Minibinder design against DNA polymerase III subunit chi

The target is DNA polymerase III subunit chi from a Paracoccaceae bacterium.

Target sequence: MVKVFFYQSDGPPTKLLFTLLEKSRSQDWNILLSCSDRDEVEFLHEQLWVQPDNHFVGMGIAGYEFDQFQPVLLSDKPHFTNDPQVMIATGNSTIEPDIVDKFTRIMVVFNQNDQKELEASREKWKLLSGLGHHMQLYCQDRNGWTLKAEANQEQKEGN

Starting binder sequence: MLTKEELIKLLKGLGKFFKDEHKEYIKKSGKSVEEVKLELRVDYEEAKEVIFAEIKELEEEEEKQ

Backbone model:
Amino acid sequence: MVKVFFYQSDGPPTKLLFTLLEKSRSQDWNILLSCSDRDEVEFLHEQLWVQPDNHFVGMGIAGYEFDQFQPVLLSDKPHFTNDPQVMIATGNSTIEPDIVDKFTRIMVVFNQNDQKELEASREKWKLLSGLGHHMQLYCQDRNGWTLKAEANQEQKEGN
Amino acid sequence: MLTKEELIKLLKGLGKFFKDEHKEYIKKSGKSVEEVKLELRVDYEEAKEVIFAEIKELEEEEEKQ
Repeated sequence: MVKVFFYQSDGPPTKLLFTLLEKSRSQDWNILLSCSDRDEVEFLHEQLWVQPDNHFVGMGIAGYEFDQFQPVLLSDKPHFTNDPQVMIATGNSTIEPDIVDKFTRIMVVFNQNDQKELEASREKWKLLSGLGHHMQLYCQDRNGWTLKAEANQEQKEGN
Repeated sequence: MLTKEELIKLLKGLGKFFKDEHKEYIKKSGKSVEEVKLELRVDYEEAKEVIFAEIKELEEEEEKQ
């Protein structure tokens, strides 16, 4: 059983991705940033370098020499060579249920205004909650992030 | 001369180093944020390649001994 966070962004979640990468690295965690395909890998790799001023997170694209020594890897396939504690998954990415227990934390980040991302993220929610993982959904509003749903939360007493 | 473990540690901290350099360099240089970001991205990628090459040389030396 793993704790899984879903972040439902109001618009493209680029700023949140930077924040999650930076916070995870501050914990000295290695990261797999899981993308839907090679085009998304290359797009995010470029965007994460060019976008918000307060982020400068070193990262590499998985599948090359020395992956084991890079703390942040972007991949369109399950990739464990850098021994990641965290998976950050995009809305359109696929999460294989067999690998979920390899991580300390999973974070799914998706744009609610993109219908394909929304549908794919709902499928991930159903899959992971059905496997018994502790699920939390945070939705973006004017004042920040609000917890809107939870599943398989720890039981404190017999219900 | 750095050991393999020291090079790996340097590689893992490289992003934080260039983040900190970004802030200081903007203050000192008077350059735009976009200009400094581009310079530091290039410098980061070059440093990463140098560190990779050094680790590879050390691994090859270990195999020969």

All structures and binding effects described here come from computation, not from measurement.

1. K19R+E45Q is made on the starting design, the initial reference. Binder Lys19 forms a salt bridge with target Glu22 and rests on target Phe56, while binder Glu45 grazes target Trp49 and Met59. Predicted binding is reduced. The variant cannot be placed reliably on the target, so neither mutation can be singled out.

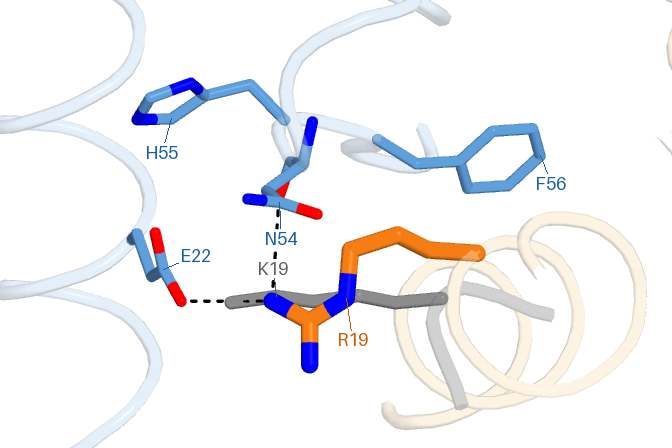
K19R, with the old side chain in gray, the new one in orange, and target residues including Glu22 and Phe56 in blue. The close-ups each come from a single predicted structure, whose polar contacts are dashed; the text follows the consensus of the predictions, so the two can differ.

2. F18N+K56L changes binder Phe18, which lies against target Phe56, and binder Lys56, which touches target Phe66 and pairs with target Glu65. The result is a predicted loss. The binding mode is uncertain, but giving up an aromatic contact, a charge pair or both could explain it.

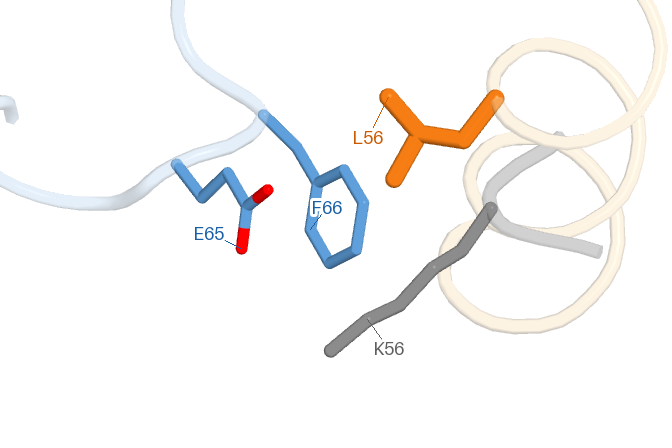
K56L beside target Glu65 and Phe66.

3. R41Y+F52L acts on the binder's second helix, where Arg41 bridges to target Glu46 and leans on target Trp49, and Phe52 meets target Phe66 and Gln70. This variant is a poorer predicted binder, with no dependable placement. Tyrosine cannot keep the salt bridge, though the smaller leucine may also contribute.

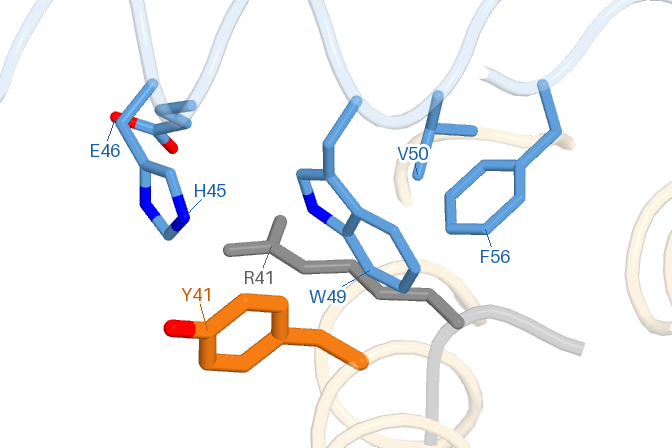
R41Y with target His45, Glu46 and Trp49.

4. K4E+L40P+F52A replaces binder Lys4, which brushes target Phe69; Leu40, which contacts target Phe56; and Phe52, which sits against target Phe66 and Gln70. Predicted binding is reduced, and the complex is poorly defined. Proline may distort the second helix, and alanine offers little of the surface that the ring supplied.

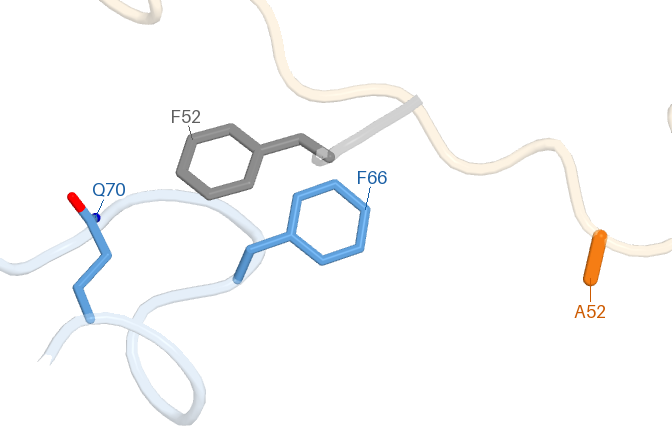
F52A near target Phe66 and Gln70, with the variant overlaid on the reference's pose.

5. H22T+K48L changes one residue in each binder helix. His22 only skims target Asp53, while Lys48 hydrogen-bonds to target Gln70 and the backbone of target Met59. The pair gives a predicted gain and becomes the reference. Thr22 now meets target Phe56, and Leu48 lies against target Phe66. Elsewhere, binder Lys12, Val33 and Glu34 gain contacts with target Phe69, Pro52 and Val50, respectively, while binder Ile8 leaves target Phe69, Lys19 eases off target Phe56, and Lys12 loses a hydrogen bond to target Arg25. Nonpolar contact with the two rings may outweigh the lost bonds, but the mutations' shares are unknown.

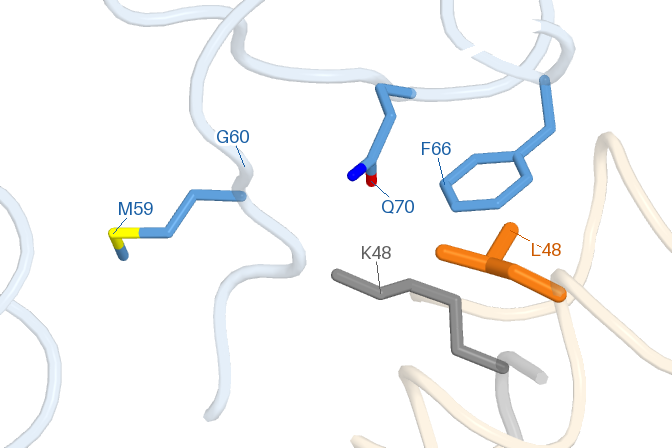
K48L among target Met59, Phe66 and Gln70.

6. F18L swaps the binder ring that touches target Phe56, in the first helix, for an aliphatic side chain. The variant is a poorer predicted binder. Leu18 still reaches target Phe56, and binder Lys19 regains contact there, so the contacts alone do not explain the loss. A broad, flat ring probably fits this spot better.

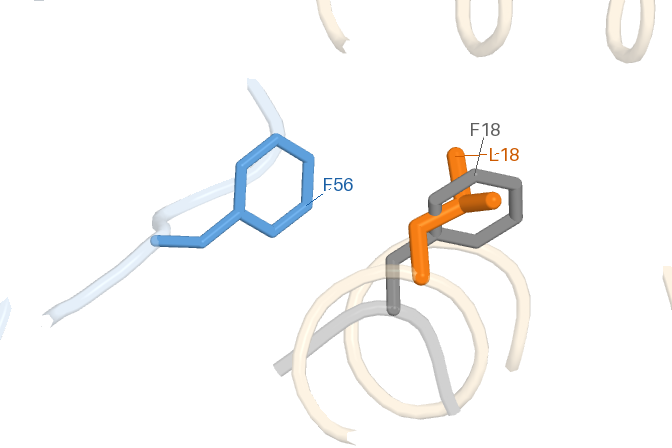
F18L next to target Phe56.

7. K37R+Y44S alters two well-connected binder residues. Lys37 hydrogen-bonds to the backbone of target Gln51, Asp53 and His55, and Tyr44 nestles among target Trp49, Phe56, Gly58 and Gln70, hydrogen-bonding to the last. A large predicted loss follows, and no trustworthy pose emerges. Serine cannot fill the tyrosine's space, and arginine's wider tip may fit the target loop badly; either could be responsible.

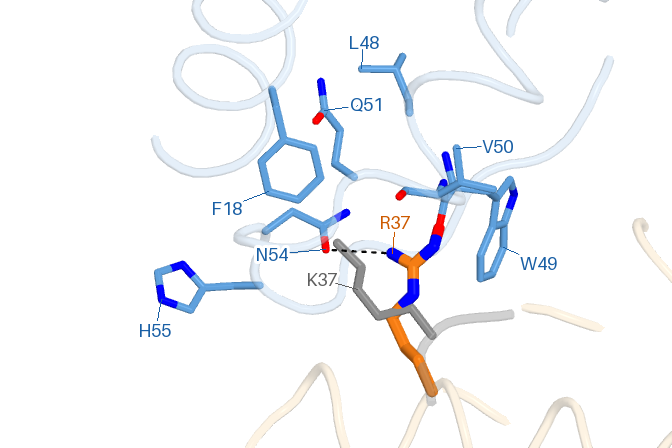
K37R with target Trp49, Gln51, Asn54 and His55.

8. L48G removes the binder side chain that rests on target Phe66. Predicted binding is sharply reduced. The variant's position on the target is uncertain, but glycine probably both empties a hydrophobic site and loosens the second helix.

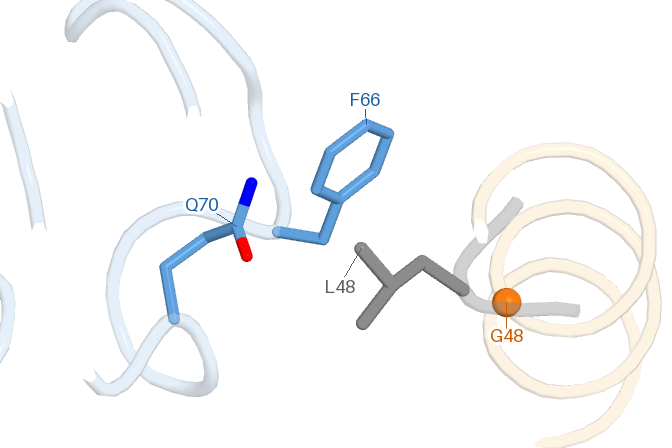
L48G near target Phe66 and Gln70, with the variant overlaid on the reference's pose.

9. K19R is now made alone, on a reference in which binder Lys19 only grazes target His55 and Phe56. Predicted binding is essentially unchanged, and the reference stays. Arg19 forms a salt bridge with target Glu22, perhaps too exposed to water to add much. This hints that E45Q drove the loss in variant 1, although the reference differed then.

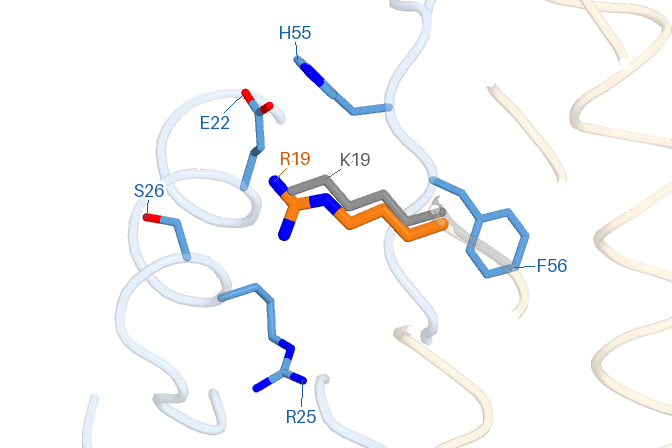
K19R with target Glu22, His55 and Phe56.

10. L48N puts a polar side chain of similar size in place of the binder leucine on target Phe66. The outcome is a predicted loss. No reliable pose shows the new contacts, but together with L48G it suggests that this site needs nonpolar surface as well as bulk.

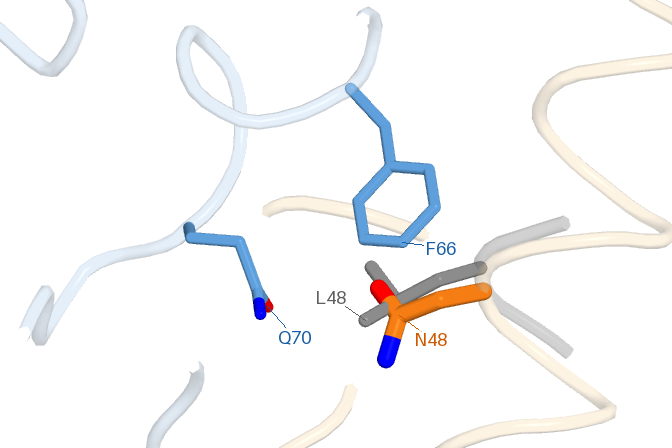
L48N beside target Phe66 and Gln70.

11. G15P changes a glycine in the binder's first helix that makes only glancing contact with target Phe56. Predicted binding is greatly improved, and the variant becomes the reference. Pro15 settles against target Pro71. Proline often disrupts helices, but here its compact ring probably fills a gap, and it may also restrain a flexible stretch of backbone.

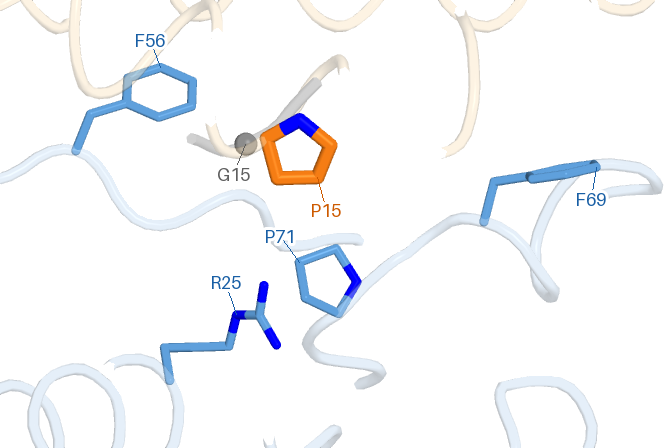
G15P among target Phe56, Phe69 and Pro71.

12. P15G+K19T+L40A replaces binder Pro15, which sits on target Pro71, along with Lys19 and Leu40, both at the edge of target Phe56. This is a much poorer predicted binder. Gly15 only skims target Phe56 and Gly58. Yet Thr19 touches target His55 and hydrogen-bonds to the target Phe56 backbone, Ala40 meets that same phenylalanine, and binder Ile8 and Leu48 gain contacts with target Phe69 and Gln70, respectively. Given variant 11, losing the proline is the likeliest cause, and the added contacts do not compensate.

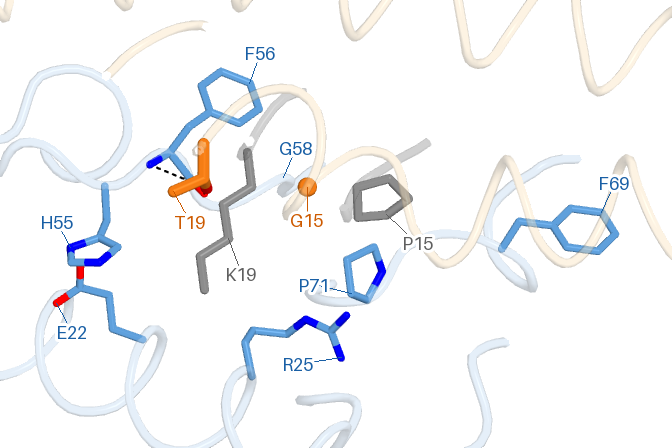
K19T and P15G with target His55, Phe56 and Pro71.

13. L40I+E45F+L48W is confined to the binder's second helix. Leu40 lightly touches target Phe56, Glu45 brushes target His45 and Trp49, and Leu48 lies on target Phe66. The predicted loss is large, and the binder has no well-defined placement. Two bulky rings may crowd the interface, though the differently branched isoleucine cannot be ruled out.

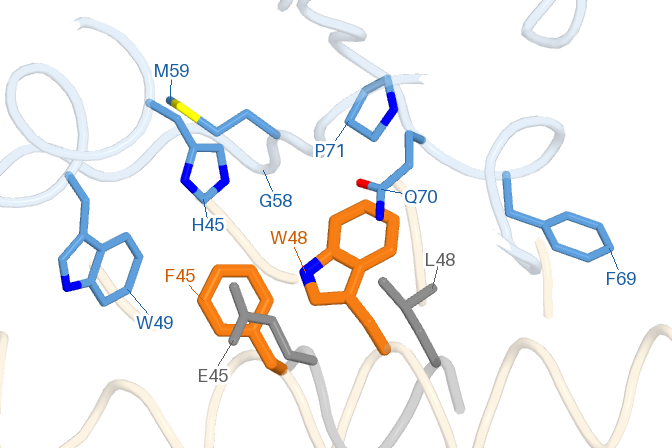
L48W and E45F with target His45, Trp49, Met59 and Gln70.

14. T22F+E24Y+F52M changes binder Thr22, which contacts target Phe56; Glu24, which has no lasting target contact; and Phe52, which touches target Glu65, Phe66 and Phe69. The variant is a better predicted binder and takes over as the reference. Phe22 spreads across target Asn54, His55 and Phe56, while Tyr24 makes no steady contact. Met52 keeps target Glu65 and Phe66 but not Phe69, and binder Lys56 gains contact with target Glu65. Wider coverage of the loop by Phe22 is a plausible reason, although no variant isolates it.

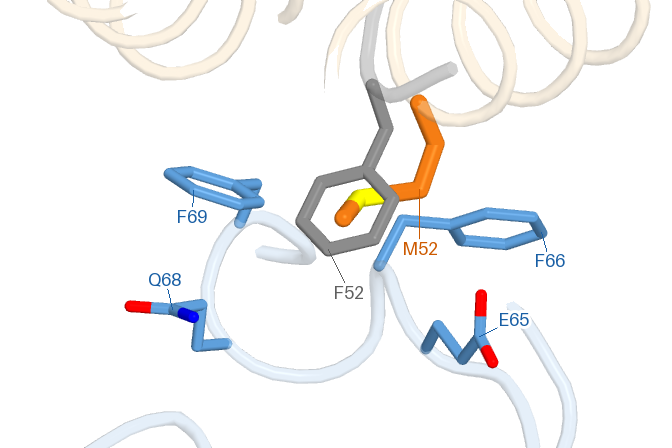
F52M beside target Glu65, Phe66 and Phe69.

15. F17Y+E34A+L48G involves binder Phe17, which has no steady target contact; Glu34, which rests on target Pro52; and Leu48, which rests on target Phe66. Predicted binding is strongly reduced. Neither Tyr17 nor Ala34 holds a contact, and Gly48 hardly reaches target Phe66. Binder Glu49 also loses that ring, while Met52 gains target Phe69. L48G alone gave a large predicted loss in variant 8, so it probably accounts for much of this one.

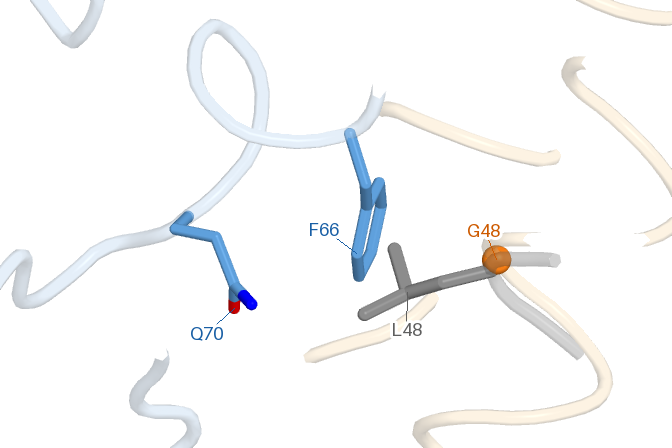
L48G with target Phe66 and Gln70.

16. F22L+R41F+Y44L replaces binder Phe22, on target Asn54, His55 and Phe56; Arg41, on target Glu46 and Trp49; and Tyr44, amid target Trp49, Phe56, Gly58 and Gln70. Together they give a large predicted loss, with no credible pose. The new side chains can keep neither the salt bridge to target Glu46 nor the hydrogen bond to target Gln70, and two rings give way to leucines; any of these could matter.

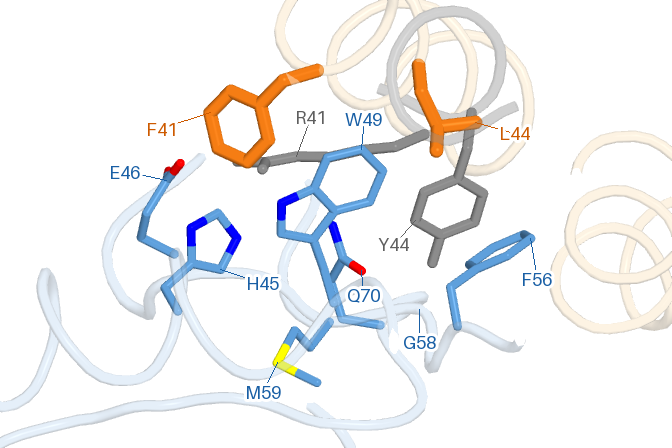
Y44L and R41F with target Glu46, Trp49, Phe56 and Gln70.

17. L10I+K64A changes one residue in each binder helix, neither in steady contact with the target. Predicted binding stays about the same, so the reference is kept. Ile10 and Ala64 make no lasting contacts either, which probably explains the lack of effect.

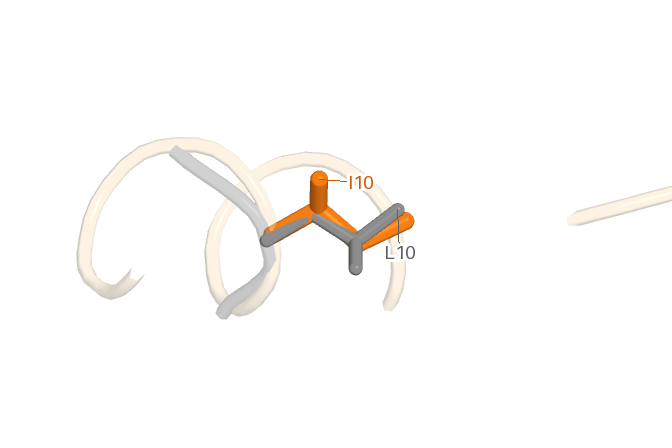
L10I, with no target residue close enough to be drawn.

The best design is variant 14, which carries G15P+H22F+E24Y+K48L+F52M relative to the start. It is a far better predicted binder than the starting design, and its interface is modelled with confidence.

Final binder sequence: MLTKEELIKLLKGLPKFFKDEFKYYIKKSGKSVEEVKLELRVDYEEALEVIMAEIKELEEEEEKQ

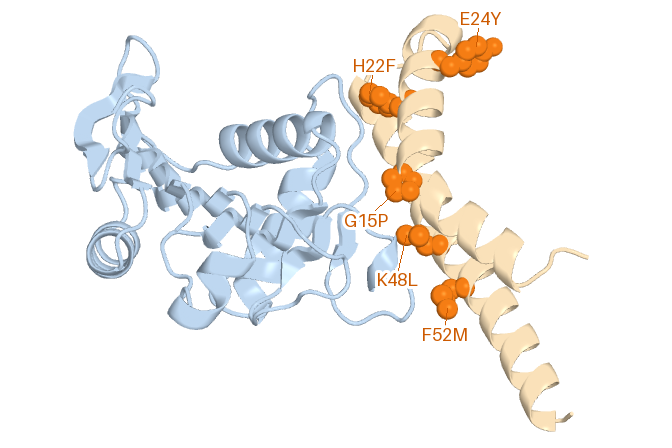
The final complex, with the target in pale blue, the binder in pale orange, and side chains that differ from the start as orange spheres.

The predictions favor a binder that covers this target's aromatic and proline side chains with closely fitted nonpolar groups. Single mutations give the clearest evidence: proline over glycine at binder position 15, against target Pro71; phenylalanine over leucine at 18, against target Phe56; and leucine over glycine or asparagine at 48, against target Phe66. Phenylalanine at binder position 22 and methionine at 52 also appear suitable, though they arrived together. Binder Ile8, Leu11 and Lys12 cover target Phe69, and Val33 and Glu34 cover target Pro52.

The modelled interface also has polar anchors: binder Lys37 on the backbone of the target loop from Gln51 to His55, Arg41 paired with target Glu46, and Tyr44 lying against target Trp49 and Phe56 while hydrogen-bonding to target Gln70. Every variant that replaces one of them gives a predicted loss, although none is changed alone.

The predictions argue against glycine at binder positions 15 and 48, asparagine at 48, and giving up the ring at 18. Less firmly, they disfavor proline at 40 and bulky rings at 45 and 48 together. An added salt bridge from binder position 19, or the mutations tried away from the interface at 10 and 64, leave predicted binding about where it was.